# Designing a minibinder against a barstar domain protein

Target, a barstar (barnase inhibitor) domain-containing protein from Flavobacteriaceae: MNYQGIVLFNNVDHFDKAINNYEDNDAKIIEFDIEEISNSQQLHFELKSRLYLPSYYNNTFESLLECMLEYEIDEDGLVLIFEQMDKLPFKNLYSLLDVFATVAKAKQEEGLKFVVLAQVDNAYFKLYKPLNTPDFICWNEKEKK

Starting binder, 66 residues: KKSKKSDKKDGKSKSSKPDASERRSKLVKAFRAYRNADGENWEAFPLEFEAELREYMAVRRERRKA

Predicted starting complex, target first:
Amino acid sequence: MNYQGIVLFNNVDHFDKAINNYEDNDAKIIEFDIEEISNSQQLHFELKSRLYLPSYYNNTFESLLECMLEYEIDEDGLVLIFEQMDKLPFKNLYSLLDVFATVAKAKQEEGLKFVVLAQVDNAYFKLYKPLNTPDFICWNEKEKK
Amino acid sequence: KKSKKSDKKDGKSKSSKPDASERRSKLVKAFRAYRNADGENWEAFPLEFEAELREYMAVRRERRKA
């Protein structure tokens, strides 16, 4: 129950239970709905809007990394929620996961909790290329096969 | 009067407050390089990126103490 970084879920009941657990622990929760995002520009717009990223965010994953490394996380932690995350085009999905894994590593060094709960519809979802920060992504324990 | 401009370019290395801007720029460049990489040499990029991340986090840690 002490995740740091990205946690993948294929089972919606496990996903919902994880969300409820973090809500019960007063973590700050920000939810993203990928079905409302049809292209890369909309993805970056939703990221900027829901995370309240500063005006110098320029709709690139490099800028997202910069902004999130400086992002203030309180003692209760930050949880991002992505439903149907595997609907994103692979390049966007890969880059987004890589940013989040890197931020999770950096925030762990500061003693801060940063978790991304990612539900995927594809039970065989797999990255064909390792992330830059490969140790901060995992399947939920009950879904490891 | 122009010679004073070149004197300032070396002064940051002696500041007690570490400059995160240079470290951030190097980290971003390493991130982009791996993202754009195709082919078989993927193993080298994570090591380079990890080193730049470590340097960036160290500078941030010192800024918090200062």
């Amino acid at each position: 129950m002490n995740y740091q970084g990205i946690v993948l879920f294929n089972n919606v009941d496990h996903f919902d239970k994880a969300i409820n657990n973090y809500e019960d622990n007063d973590a700050k929760i920000i939810e993203f709905d990928i079905e409302e995002i049809s292209n890369s520009q909309q993805l970056h717009f939703e990221l900027k809007s829901r995370l309240y990223l500063p005006s110098y965010y320029n709709n690139t994953f490099e800028s997202l990394l910069e902004c999130m490394l400086e992002y203030e996380i309180d003692e209760d932690g930050l949880v991002l929620i992505f439903e149907q995350m595997d609907k994103l085009p692979f390049k966007n999905l890969y880059s987004l996961l890589d940013v989040f894994a890197t931020v999770a590593k950096a925030k762990q060094e500061e003693g801060l909790k940063f978790v991304v709960l990612a539900q995927v519809d594809n039970a065989y979802f797999k990255l064909y290329k390792p992330l830059n920060t490969p140790d901060f992504i995992c399947w939920n324990e009950k879904e490891k096969k | 009067k122009k010679s004073k401009k070149s004197d300032k370019k070396d002064g940051k290395s002696k500041s007690s407050k570490p400059d995160a801007s240079e470290r951030r720029s190097k980290l971003v460049k390493a991130f982009r390089a791996y993202r754009n990489a195709d082919g078989e040499n993927w193993e080298a990029f994570p090591l380079e990126f990890e080193a730049e991340l470590r340097e960036y986090m160290a500078v941030r840690r010192e800024r918090r103490k200062a």

The binder laid two helices across a largely helical site. Its first helix met target L65 and V99 and the acidic E62 and E66; its second ran past target T102 and K105 toward E109 and E110. All structures and binding changes were computed, and none was confirmed by measurement.

Mutations refer to the binder. Each candidate was made from, and compared with, the best design so far, called the working design.

## Candidate 1

The predicted outcome of F to Y at position 31 and F to E at position 49 was weaker binding. Binder F31 had nestled among target F61, L65 and V99, and binder F49 against target T102 and N132. The candidate could not be placed reliably, perhaps because both mutations added polarity to packed surfaces.

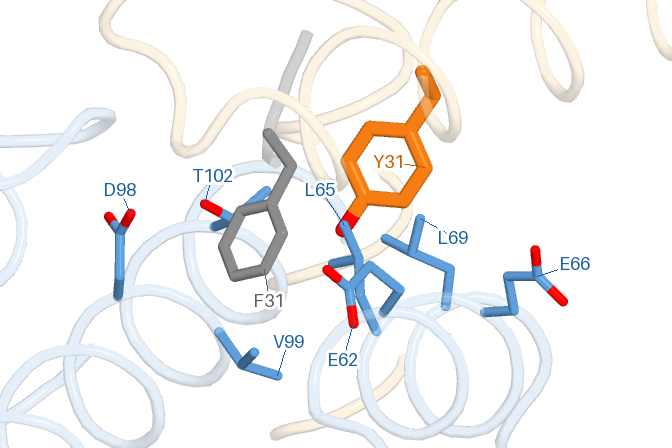
F to Y at position 31, overlaid on the earlier pose, with the old side chain gray, the new one orange and target residues including L65 and V99 blue. Only one of the repeated predictions is pictured each time, with dashes for its possible hydrogen bonds; some don't hold up in repeat predictions, and the text doesn't count them.

## Candidate 2

The variant with R to K at position 32, R to Q at 35 and W to Y at 42 was predicted to bind about as well. Binder Q35 gave up a salt bridge to target E62 but hydrogen-bonded to target S95 and D98. Binder K32 took up an E62 bridge, possibly compensating, while Y42 still touched target K129 and P130.

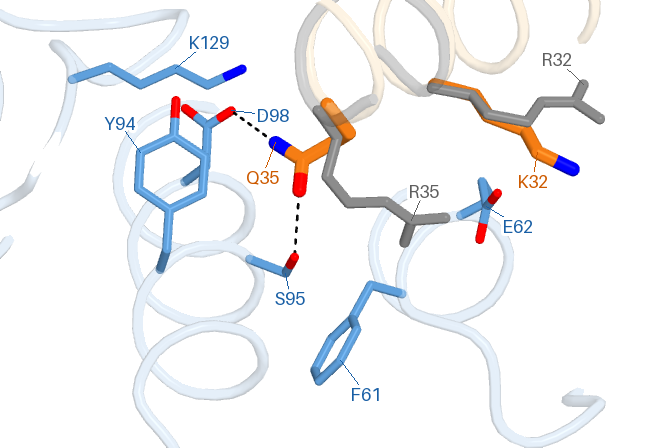
R to Q at position 35 and R to K at 32, with target E62, S95 and D98.

## Candidate 3

R to L at position 35, A to E at 37 and L to I at 53 were together predicted to reduce affinity. The original residues had contacted target E62, K129, and T102 and K105, respectively. No dependable pose emerged, leaving the cause unresolved.

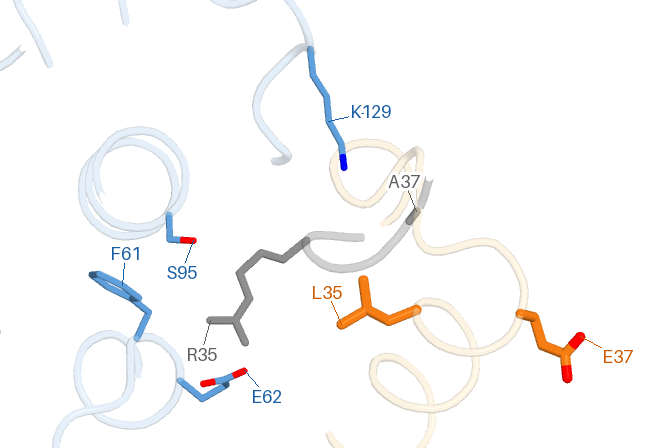
R to L at position 35 and A to E at 37, overlaid on the earlier pose near target E62 and K129.

## Candidate 4

With Y to Q at position 34 and F to Y at 49, predicted binding diminished. Both original rings had rested against target N132, and binder Y34 had also hydrogen-bonded to target K129 and P130. Disturbing both may have loosened this edge, though the new pose was too uncertain to tell.

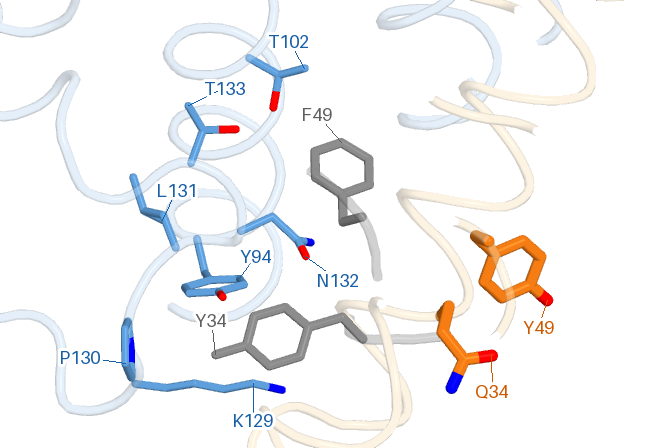
Y to Q at position 34 and F to Y at 49, overlaid on the earlier pose near target P130 and N132.

## Candidate 5

S to G at position 3 and F to W at 31 produced a large predicted gain in binding. Binder W31 kept the phenylalanine's contacts, reached target T102 and N132, and hydrogen-bonded to both and to D98. Tryptophan offers a broader ring and an NH donor, which plausibly suited this hydrophobic patch with its polar rim. Position 3 made no lasting contact, although the mutations were not tested separately. This became the working design.

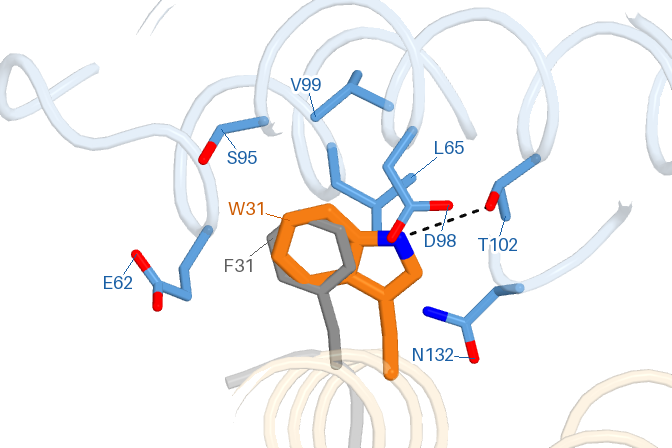
F to W at position 31, with target L65, D98, V99 and T102.

## Candidate 6

The variant with R to M at position 35, E to Y at 50 and M to L at 57 was predicted to bind worse. Binder M35 added packing on target Y94 but lost a hydrogen bond to S95. Binder Y50 reached target K105 and N132, while L57 lost target E110. Binder W31 also lost its hydrogen bonds to target T102 and N132, which may have outweighed the gains.

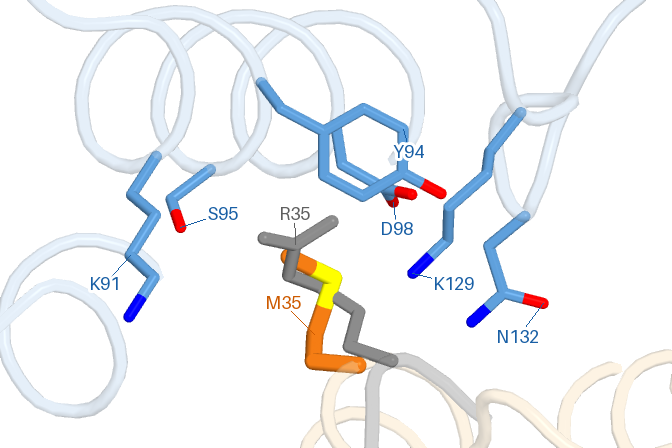
R to M at position 35, with target Y94, S95 and D98.

## Candidate 7

S to T at position 6, R to M at 35 and E to Y at 50 were classed as strongly affinity-reducing in the prediction. No reliable pose was found. Binder S6 had made no steady contact, and the other two mutations had allowed a pose in candidate 6, so contacts did not explain the severity.

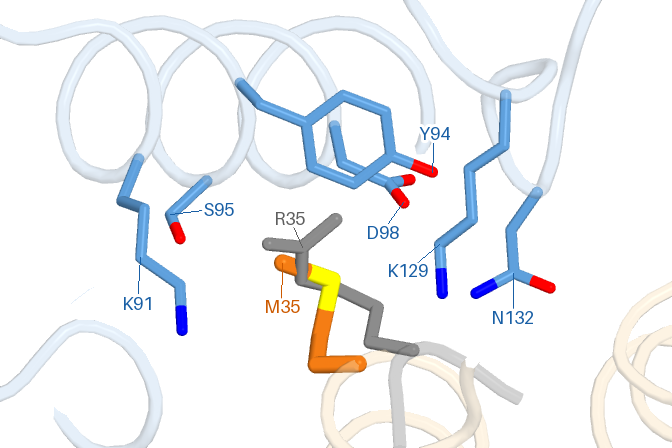
R to M at position 35, near target Y94, S95 and D98.

## Candidate 8

With Y to M at position 34 and R to M at 35, predicted binding fell sharply and the pose became uncertain. These neighboring side chains had hydrogen-bonded to target P130 and S95, respectively. Methionine is a poor hydrogen-bonding partner, so losing both bonds may have been costly in this design.

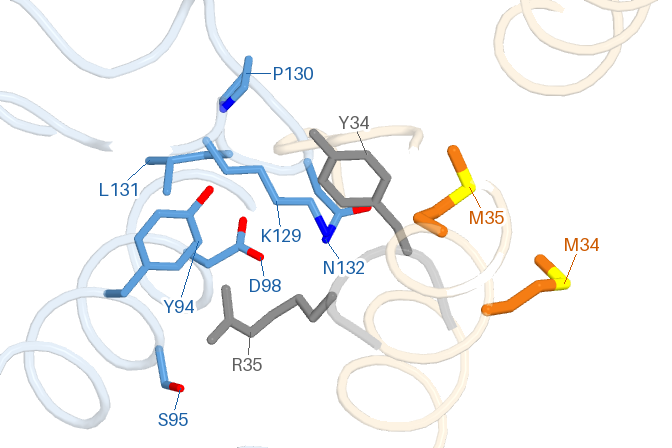
Y to M at position 34 and R to M at 35, overlaid on the earlier pose near target S95 and P130.

## Candidate 9

The predicted outcome of W to Y at position 42 and R to T at 54 was a large loss of binding, with no trustworthy pose. Binder W42 had touched target P130, but Y42 had been tolerated in candidate 2. Binder R54 had no steady contact; threonine's low helix propensity offered one untested explanation.

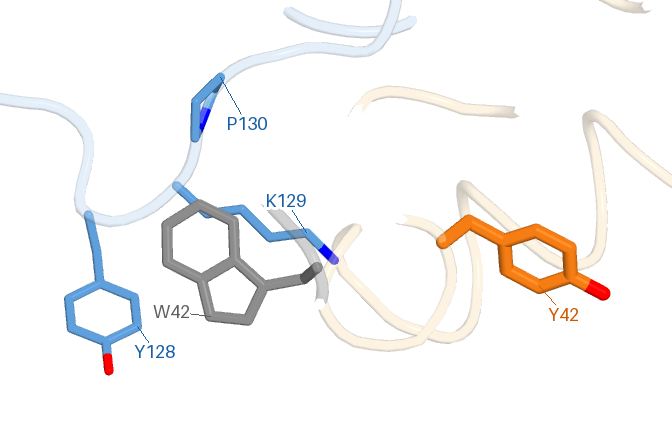
W to Y at position 42, overlaid on the earlier pose near target K129 and P130.

## Candidate 10

The variant with Y to M at position 34 and M to L at 57 was predicted to bind less well. Binder M34 kept only target N132, giving up K129 through L131. Binder L57 lost target A106, and binder R60 lost its hydrogen bond to the target L69 backbone. These losses together may have weakened the fit.

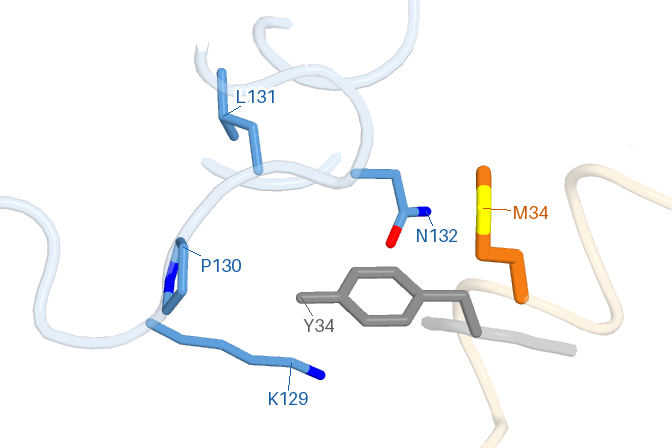
Y to M at position 34, with target K129 through N132.

## Candidate 11

R to A at position 32 was predicted to be affinity-neutral. Alanine still touched target E62, and binder E50 gained a salt bridge to target K105. The long, charged side chain therefore seemed dispensable here, and the working design stayed unchanged.

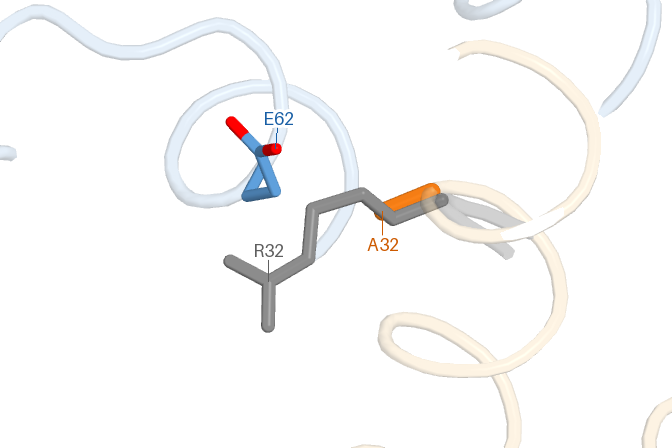
R to A at position 32, beside target E62.

## Candidate 12

With Y to M at position 34, R to V at 60 and E to Q at 62, predicted binding was enhanced. Binder M34 again touched only target N132, and binder Q62 had no steady contact. Binder V60 packed on target E110, giving up salt bridges to E70 and E110 but removing a positive charge near target K107.

The pose shifted: binder W31 lost target T102, while binder R32, Y56 and M57 gained contacts with target E62, A106 and K105, respectively. Relieved repulsion and reseating may have helped, but no mutation could be credited alone. All three entered the working design.

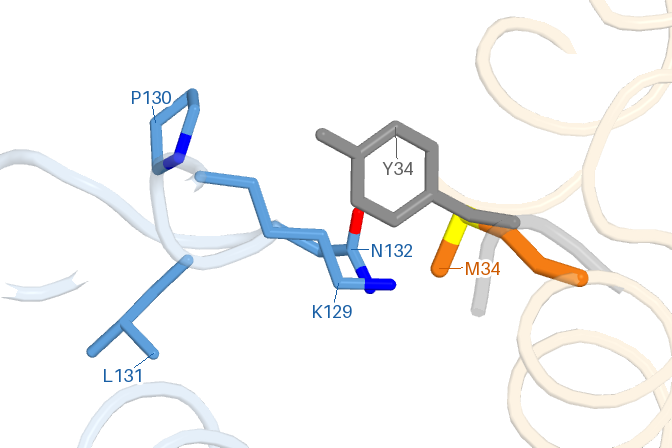
Y to M at position 34, with target K129, P130, L131 and N132.

## Candidate 13

R to M at position 35, made alone, gave a predicted gain in binding. The side chain exchanged a salt bridge to target E62 for packing on Y94 and S95, and binder R24 gained hydrogen bonds to target Y56 and the E66 backbone. Flexible, nonpolar methionine apparently suited the shifted pose, although it had appeared in three poorer combinations. It was carried into the working design.

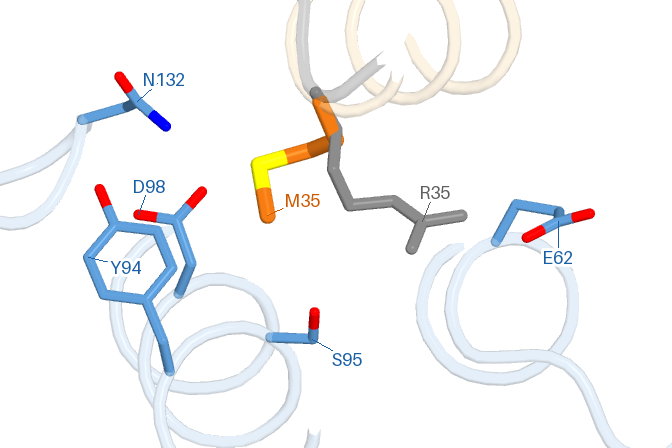
R to M at position 35, with target E62, Y94 and S95.

## Candidate 14

The variant with S to K at position 25 and P to K at 46 was predicted to bind far worse. Binder K25 made no steady contact. Binder K46 hydrogen-bonded to the target N132 backbone but brought positive charge near target K105. The pose moved and binder R24 lost its new hydrogen bonds. Repulsion, or removing a proline that shaped the second helix, may have contributed.

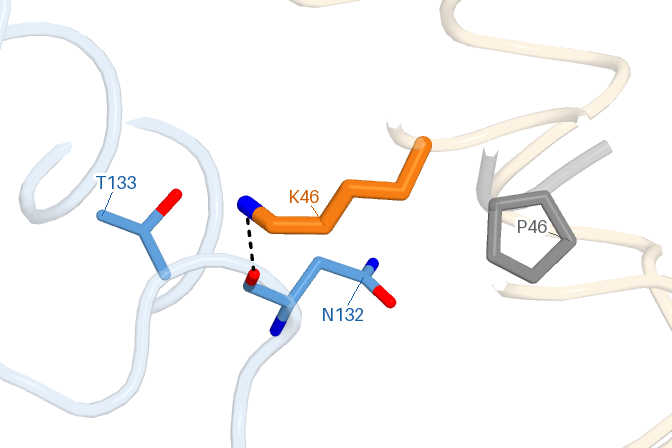
P to K at position 46, near target N132 and T133.

## Candidate 15

V to Y at position 28 and Y to F at 56 were predicted to reduce affinity greatly, and no convincing pose remained. Binder V28 had fitted against target E62, L65 and E66, where tyrosine may have been too bulky. Binder F56 lacked the hydroxyl that had bonded to target E70 and the L69 backbone.

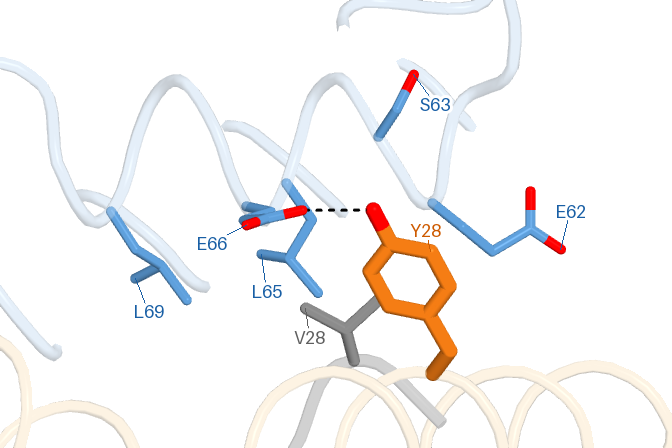
V to Y at position 28, near target E62, L65 and E66.

## Candidate 16

With A to I at position 33, W to Y at 42 and M to L at 57, predicted binding was preserved. Positions 33 and 42 made no steady contact, and binder L57 matched methionine's packing on target K105, A106 and E109. None of these mutations was retained.

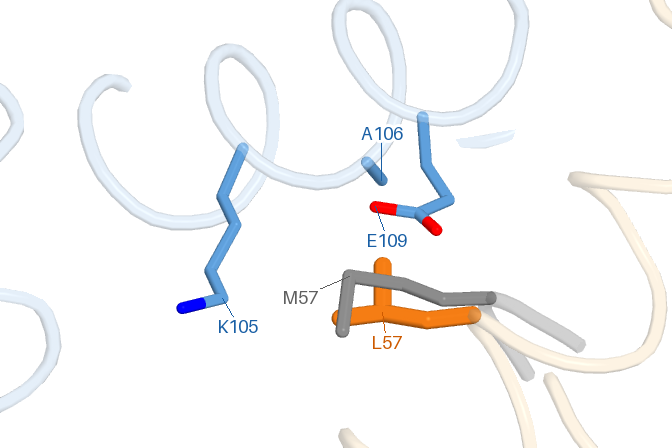
M to L at position 57, with target K105, A106 and E109.

## Candidate 17

The predicted outcome of D to G at position 38 was no real change in binding. This binder loop position had no steady target contact in either form, and the working design stood.

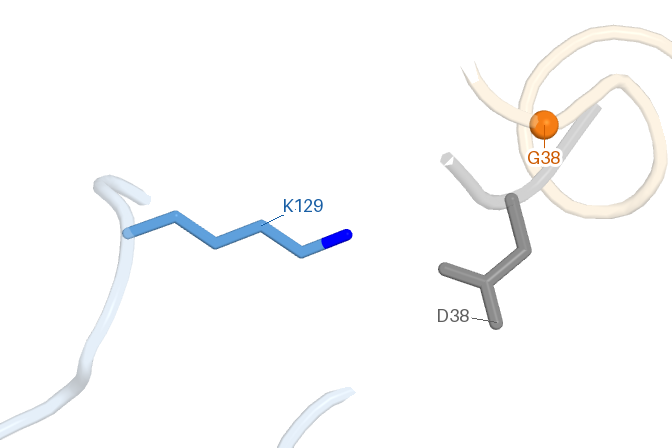
D to G at position 38, with target K129.

## What the predictions favor

Candidate 13 was the best design overall, with a confidently modelled interface and far better predicted binding than the start. It carried S to G at position 3, F to W at 31, Y to M at 34, R to M at 35, R to V at 60 and E to Q at 62.

Final binder: KKGKKSDKKDGKSKSSKPDASERRSKLVKAWRAMMNADGENWEAFPLEFEAELREYMAVVRQRRKA

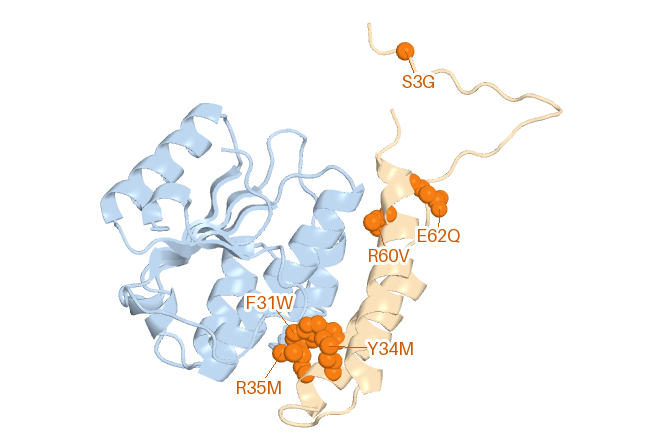
The final complex, with the target pale blue, the binder pale orange and side chains differing from the start as orange spheres.

The predictions favored a packed center with polar contacts around it. Binder position 31 suited tryptophan, covering target F61, L65 and V99 and hydrogen-bonding to D98. Compact V28 and nonpolar L27, F49 and L53 surrounded it. In the final pose, binder position 35 favored methionine against target Y94, position 34 accommodated methionine, and position 57 accepted methionine or leucine.

Binder R24 and Y56 supplied hydrogen bonds around target E66 to E70, while binder R61 and R63 paired with target E109, E70 and E110 beside the uncharged V60. Binder positions 32 and 38 were tolerant where tested.

Changes to avoid, all inferred from combined mutations, included more polar residues at binder position 49, bulk at 28, loss of the hydroxyl at 56, and added positive charge near target K105.